# Side-chain replacements in a minibinder against a streptococcal AbiEi antitoxin

A lone tryptophan on a strand marks a site built mostly from loops in the target, a type IV toxin-antitoxin system AbiEi family antitoxin domain-containing protein from Streptococcus.

Target sequence: MNDKQEIVNRIENFESNQVFIANDFFEIVGYETVRSTLNRLVKDKKVTRILKGIYYKPKYIELIGEYAMASVDEVADAIARKYNWTIAPSGNTALNLLGLSTQVPAKWIYISDGRYASFNVGKARIEFKHRNNGDISNMSTLTAMVIQSVKAMGKENITSQQIDYLRKKLSEEEKSTLLAEGKTTSVWVYSIIKKISEV

Starting 89-residue minibinder: MSFEEELKKALSELRSNPKVKAIEIRYFNIYEGKEKSIRFELKGGHFVTKRNGREFEFRDNVSVIIAVLEQLESVPYLKLLSIKAVKAQ

Computed backbone of the complex, before any changes:
């Protein structure tokens, strides 16, 4: 059996611009074979290395003349998976990902149950801020991101338009989850969650 | 102003102002850290755009601009900045 070919076959079956990590292949073969195989695929331009041990399958988009690359959020998720961290977007990153802000974040900020860390991907900076409490691990990523967005908007600055936007964006199932999971957040944040979840 | 409203305004200016010759779409590439643009020049009733020194002509004037905007919005590390009517040099 050709273990290198099994790795190649799995990657060929990935979706375009799918992010994957070297660890995804360790159950097939040892580290050295995975490393050498992925190094060759990078050299042959079949995959792109984003960071050490993190790769994606590139796709050219003819209509706009750009190579598709993984989103910053997909890269952050791959980093989290590599290190076994639970993460959620925070601050302006959460606002941007929910569509509450059109501004490009200066830094892409995530709360994490892991260590403080920073990574550069091209000109994009991804930062992980440690949180001592495992609150992010006790709720869905969506709930954590909504809570972080409400905090980023600010108690005194939240508008009815922002609440209405989220109310329209979220499905009834997502609203139900938000109400159940969000009970552990602060009183003022939960009061906003209740308004977002109204019909 | 929504990008749909920006496009409508830009198209109106193109029709009403003879000095306006193109629609320019500006966007930001997060990984490159820079602004980029795609320009659609109106020539002979058709939009023409250039990439890598070559011209591409589009028979359906508005649908290609809409397709480009939809593609830019579908790529999450590209951030649409503006859609504007622009004058000749």
């Amino acid at each position: 059996m050709n273990d290198k070919q099994e790795i190649v076959n799995r990657i060929e079956n990935f979706e375009s611009n799918q992010v994957f990590i070297a660890n995804d292949f360790f159950e097939i073969v040892g580290y050295e074979t995975v490393r050498s195989t992925l190094n060759r695929l990078v050299k042959d331009k079949k995959v792109t290395r984003i960071l050490k041990g993190i790769y994606y399958k590139p796709k050219y988009i003819e209509l706009i003349g750009e190579y598709a690359m993984a989103s910053v959020d997909e890269v952050a998720d791959a980093i989290a998976r590599k290190y076994n961290w639970t993460i959620a977007p925070s601050g302006n990153t959460a606002l941007n990902l929910l569509g509450l802000s059109t501004q490009v974040p200066a830094k892409w900020i995530y709360i994490s149950d892991g260590r403080y860390a920073s990574f550069n991907v091209g000109k994009a900076r991804i930062e992980f801020k440690h949180r001592n409490n495992g609150d992010i691990s006790n709720m869905s990523t969506l709930t954590a991101m909504v809570i972080q967005s409400v905090k980023a908007m600010g108690k005194e600055n939240i508008t009815s338009q922002q609440i209405d936007y989220l109310r329209k964006k979220l499905s009834e199932e997502e609203k139900s989850t938000l109400l159940a999971e969000g009970k552990t957040t602060s009183v003022w944040v939960y009061s906003i969650i209740k308004k977002i979840s109204e019909v | 102003m929504s990008f749909e409203e920006e496009l409508k305004k830009a198209l109106s200016e193109l029709r009403s102002n003879p000095k306006v010759k193109a629609i320019e779409i500006r966007y930001f590439n997060i990984y490159e850290g820079k602004e980029k643009s795609i320009r659609f020049e109106l020539k002979g009733g058709h939009f023409v755009t250039k990439r890598n020194g070559r011209e591409f002509e589009f028979r359906d004037n508005v649908s290609v601009i809409i397709a480009v905007l939809e593609q830019l919005e579908s790529v999450p590390y590209l951030k649409l900045l503006s859609i504007k009517a622009v004058k000749a040099q």

Every complex here is a computed model, so the outcomes too are predictions, not measurements.

At the start, binder I30 rests against that tryptophan, target W108, while binder Y31 lies among target M69, V72, V121 and A124. The binder's second helix meets target I61, L63 and I64. Each design is compared with its parent, the best design so far, and its replacements carry forward only if it scores higher.

## Design 1

What follows from I to W at position 30 and Y to H at position 31?

Result: Predicted affinity falls sharply. These loop residues spanned target W108 and the patch around V72, but the binder now has no reliable placement. Neither replacement can be blamed individually.

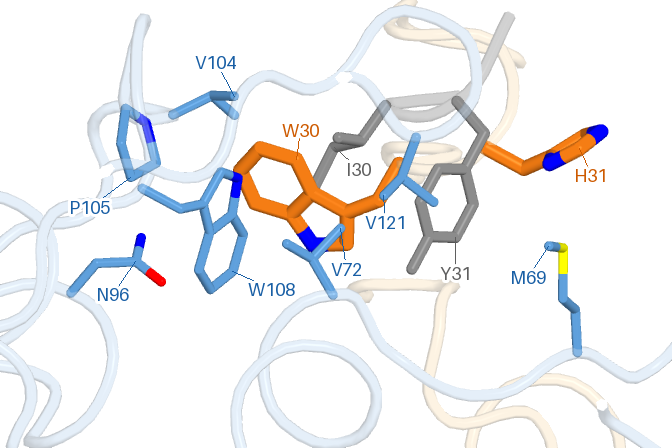
I to W at position 30 and Y to H at position 31, with old side chains gray, new ones orange and target residues, including V72 and W108, blue. Throughout, dashed lines are the polar contacts of just the one model drawn; the text follows the consensus of the predictions, so the two can differ.

## Design 2

How does E to N at position 32 fare?

Result: It scores far below the parent. Binder E32 sat near the like charge of target E66, so a neutral amide might have eased repulsion, yet the binding mode becomes uncertain. The contacts do not explain this.

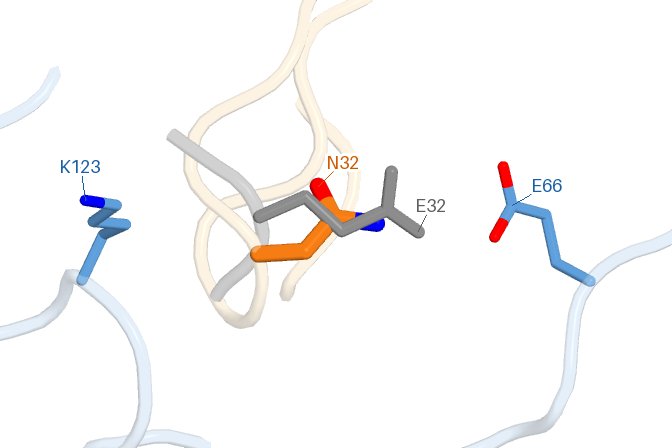
E to N at position 32, overlaid on the parent's pose, with target E66 and K123.

## Design 3

What does I to L at position 30 do?

Result: Predicted affinity falls. Isoleucine lay against target V104 and W108; leucine leaves the binder's position in doubt. The two are the same size, so branching probably matters.

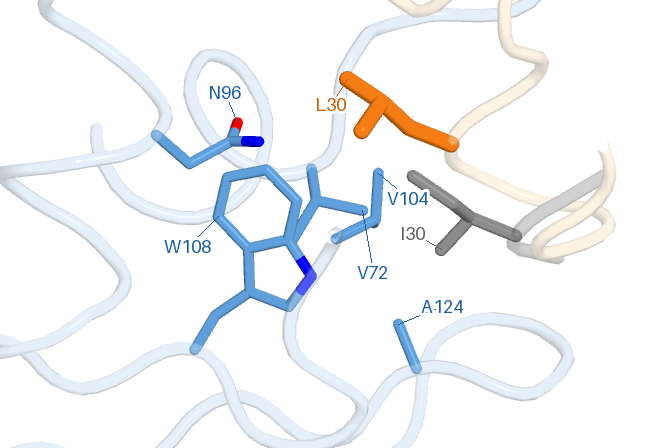
I to L at position 30, with target V104 and W108.

## Design 4

What about V to L at position 75?

Result: Predicted affinity rises, and this becomes the parent. The loop valine only grazed target I61 and I64, whereas leucine settles against I61. Its extra reach plausibly buries more nonpolar surface.

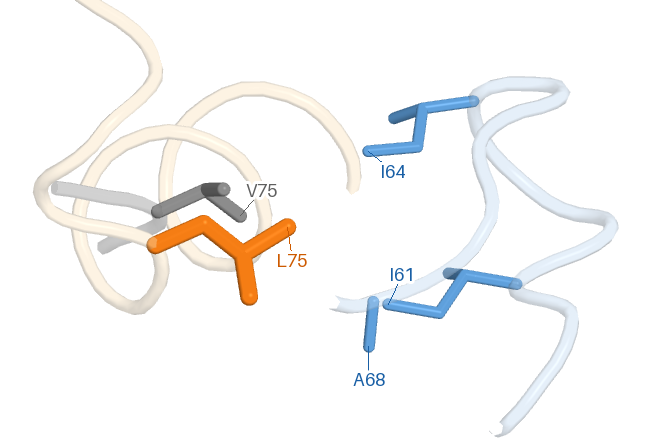
V to L at position 75, with target I61, I64 and A68.

## Design 5

How do N to I at position 29, G to W at position 33 and Y to L at position 77 fare together?

Result: The design scores below the parent. Position 29 still only brushes target E66, and the tryptophan gains contact with target V104, P105, A106 and K123. Leucine at 77 still touches target M69 but loses the hydrogen bonds to the Y67 and M69 backbone. No single cause is isolated.

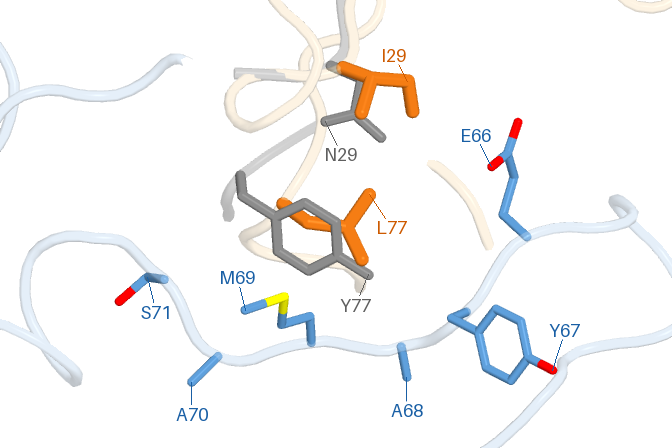
Y to L at position 77 and N to I at position 29, with target E66, Y67 and M69.

## Design 6

What is the effect of Y to F at position 31?

Result: Predicted affinity falls steeply. The ring stays among target M69, V72, V121 and A124, and the main-chain bond to target K123 survives. Without the hydroxyl, however, hydrogen bonds to the target backbone at A70, S71 and V72 vanish, suggesting that this pocket needs a polar tip on the ring.

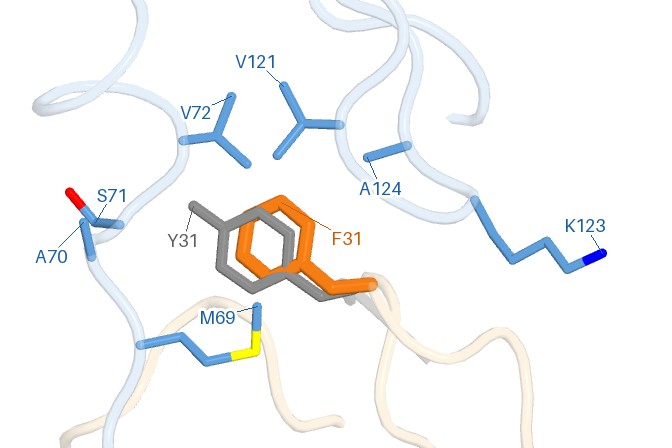
Y to F at position 31, with target A70, S71 and V72.

## Design 7

How does R to V at position 51 compare?

Result: It scores about level, and the parent stays. This strand position trades contact with target E62, including a hydrogen bond to its backbone, for contact with target I64. Binder R54 gains a salt bridge to target E62, perhaps compensating.

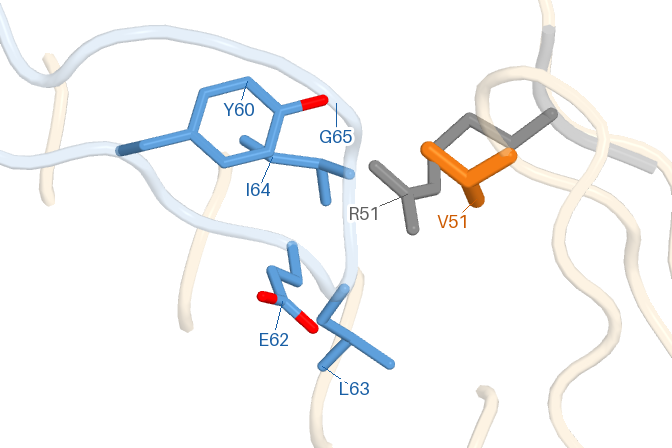
R to V at position 51, with target E62 and I64.

## Design 8

What comes of I to F at position 30, R to L at position 51 and L to F at position 78?

Result: The design scores far below the parent. These positions met target W108, E62 and, lightly, E66, respectively. No dependable complex emerges to show which replacement is responsible.

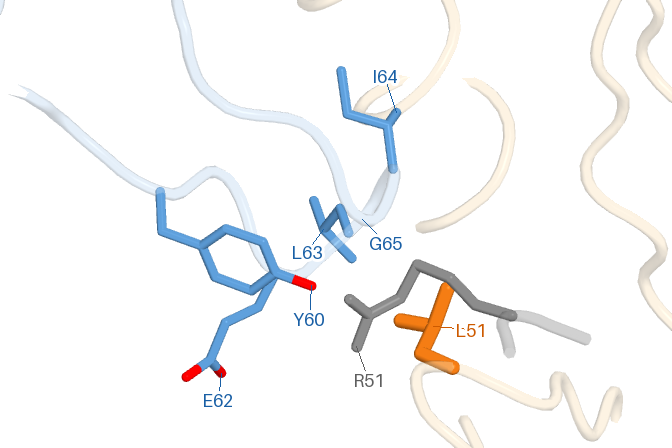
R to L at position 51, with target E62, L63 and I64.

## Design 9

What about K to Y at position 36, V to E at position 68 and L to E at position 75?

Result: Predicted affinity falls a long way, and the docking is uncertain. Binder K36 formed a salt bridge with target E66, while binder V68 and L75 covered target I61, L63 and I64. Losing the bridge and bringing charges to that greasy patch could both contribute.

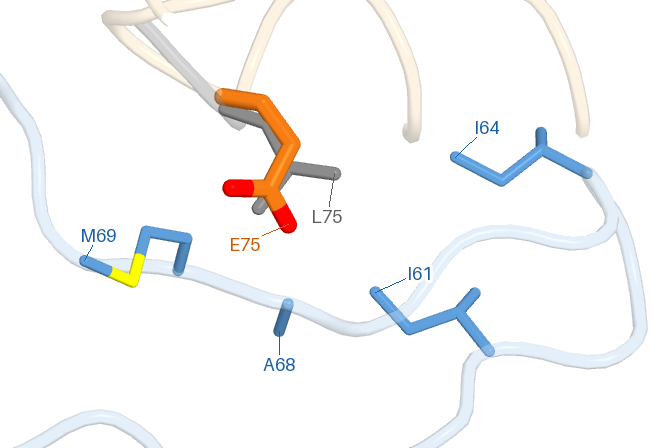
L to E at position 75, overlaid on the parent's pose, with target I61 and I64.

## Design 10

What does I to F at position 30 do alone?

Result: It scores far below the parent, with no trustworthy placement. The ring may not fit where isoleucine met target V104 and W108. This replacement could account for Design 8, though it does not clear the other two.

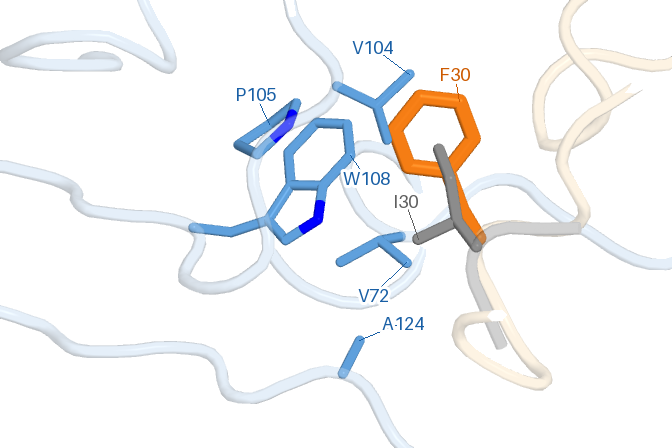
I to F at position 30, with target V104 and W108.

## Design 11

How does Y to D at position 77 fare?

Result: Predicted affinity is roughly unchanged, so the parent stays. Aspartate still touches target M69 and bonds to its backbone, suggesting that a ring is dispensable here. Binder Y31 also loses its bonds to target S71 and V72 while keeping A70, so not every bond lost in Design 6 need be essential.

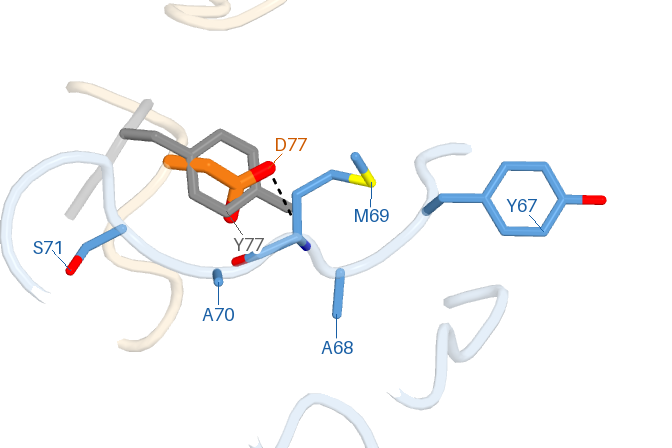
Y to D at position 77, with target Y67, A68 and M69.

## Design 12

What follows from Y to W at position 27, I to L at position 66 and Q to I at position 71?

Result: The design scores above the parent and succeeds it. Position 27 shifts from target E66 to I64, and isoleucine at 71, on the helix, adds target L63 to its contacts with I61 and I64. Binder F58 also reaches target L63, while position 66 makes no lasting contact. A better match to the nonpolar patch is plausible, but no replacement earns sole credit.

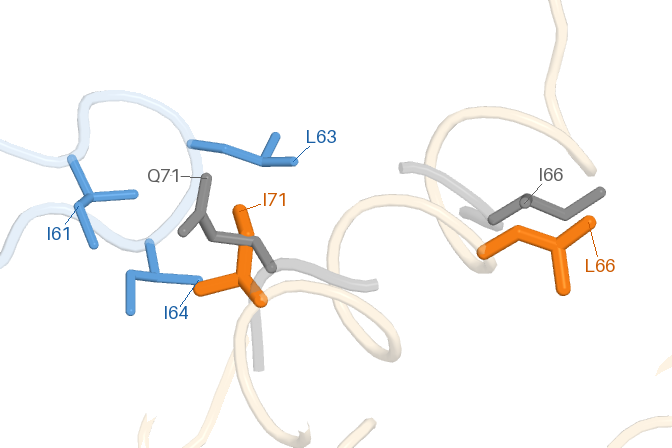
Q to I at position 71 and I to L at position 66, with target I61, L63 and I64.

## Design 13

How do Y to K at position 31 and Y to D at position 77 compare with the parent?

Result: Predicted affinity falls heavily, and the complex is poorly defined. Aspartate was tolerated in an earlier parent, so suspicion rests on lysine, which offers charge where a ring lay among target M69, V72 and V121.

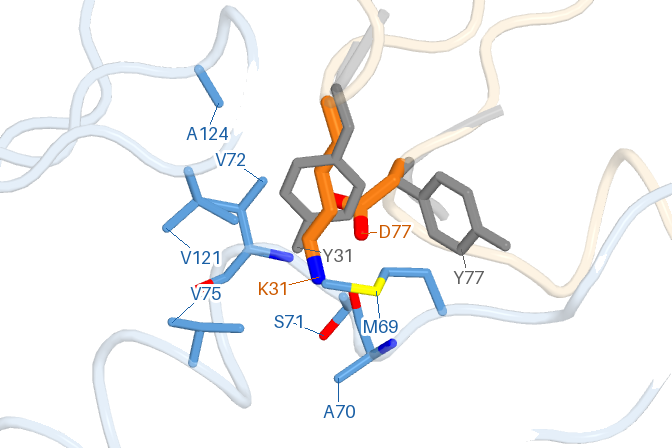
Y to K at position 31 and Y to D at position 77, overlaid on the parent's pose, with target M69, V72 and V121.

## Design 14

What about W to R at position 27, Y to W at position 77 and L to V at position 78?

Result: The design scores below the parent. Arginine exchanges contact with target I64 for a salt bridge to E66. Tryptophan touches target A68 and M69 but loses the hydrogen bond to the latter's backbone, and valine gives up leucine's faint contacts. Any of these could contribute.

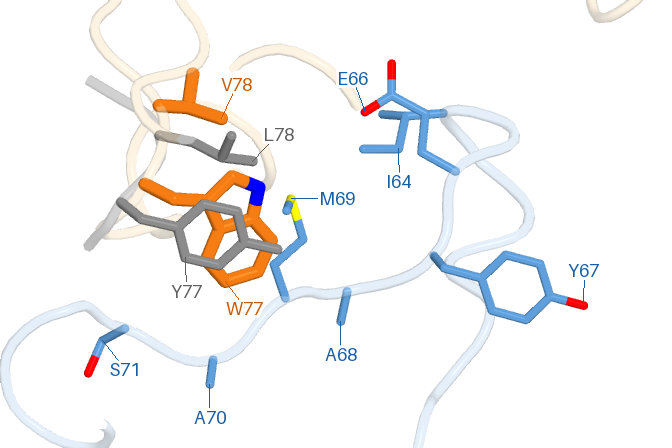
Y to W at position 77 and L to V at position 78, with target E66, A68 and M69.

## Design 15

What comes of Y to W at position 31 and Y to L at position 77?

Result: Predicted affinity falls greatly, with no convincing binding mode. Tryptophan may be too bulky for the pocket at target V72, and leucine's side chain cannot bond to the target M69 backbone. Their shares are unknown.

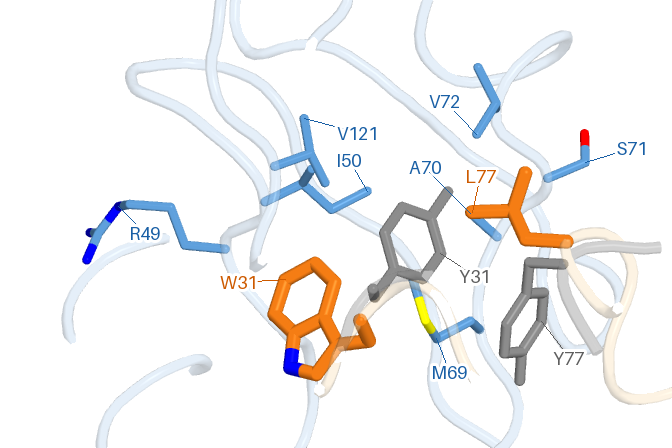
Y to W at position 31 and Y to L at position 77, with target M69, S71 and V72.

## Design 16

What is the effect of I to K at position 38?

Result: It scores below the parent. This strand position skimmed target L63 and now also skims E62, without forming a salt bridge. Binder R51 loses its hold on target L63, so the added positive charge may disturb it.

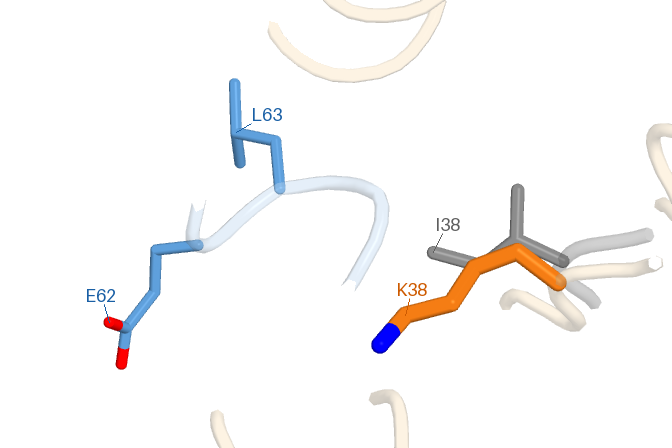
I to K at position 38, with target E62 and L63.

## Design 17

How do R to I at position 51 and Y to N at position 77 fare?

Result: Predicted affinity rises, and both are kept. Isoleucine stays against target L63 while giving up arginine's bonds to the target backbone. Asparagine keeps the contact and hydrogen bond with target M69 and adds a bond to the Y67 backbone. Either replacement, or both, may supply the gain.

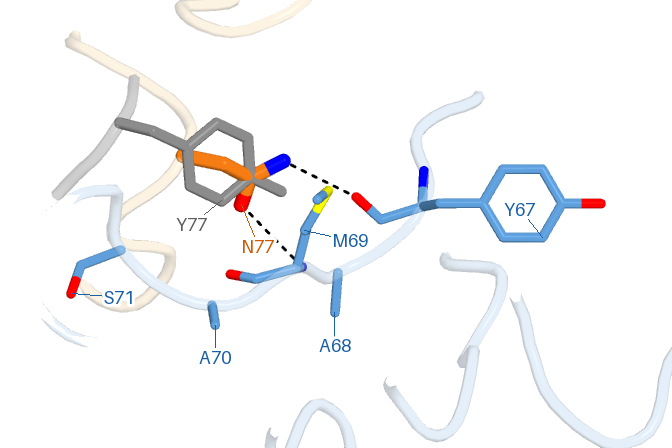
Y to N at position 77, with target Y67 and M69.

## What the target wants

Design 17 is the best overall and scores far above the start, carrying W27, I51, L66, I71, L75 and N77.

Final sequence: MSFEEELKKALSELRSNPKVKAIEIRWFNIYEGKEKSIRFELKGGHFVTKINGREFEFRDNVSVILAVLEILESLPNLKLLSIKAVKAQ

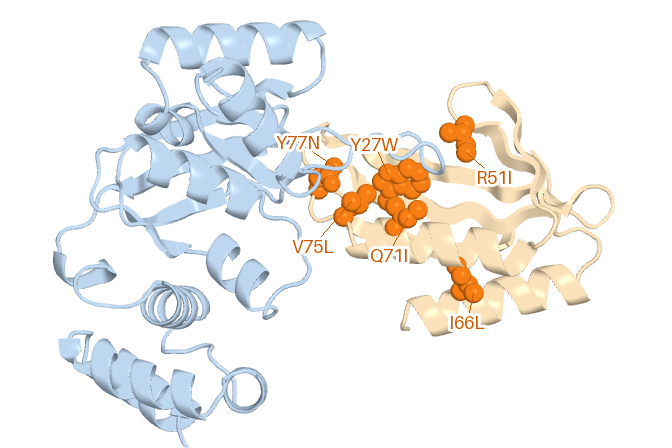
The whole final complex, with the target pale blue, the binder pale orange and side chains that differ from the start as orange spheres.

The predictions favor tyrosine at binder position 31, with its ring in the nonpolar pocket and its hydroxyl toward the target backbone. They also favor keeping binder I30 and E32 beside it, although the contacts leave the glutamate's role unexplained.

Along the target loop from I61 to A68, the models prefer a nonpolar face: leucine at binder position 75 and, with support only from combined replacements, binder W27, I51, V68 and I71. Position 77 appears suited to a side chain that can hydrogen-bond to the target M69 backbone, such as asparagine, tyrosine or aspartate. The best model also pairs binder K36 and R54 with target E66 and E62, respectively.

The predictions argue against removing the hydroxyl at 31, leucine or aromatic rings at 30, asparagine at 32 and lysine at 38. Less certainly, they disfavor acidic side chains at 68 and 75, facing the target's nonpolar patch.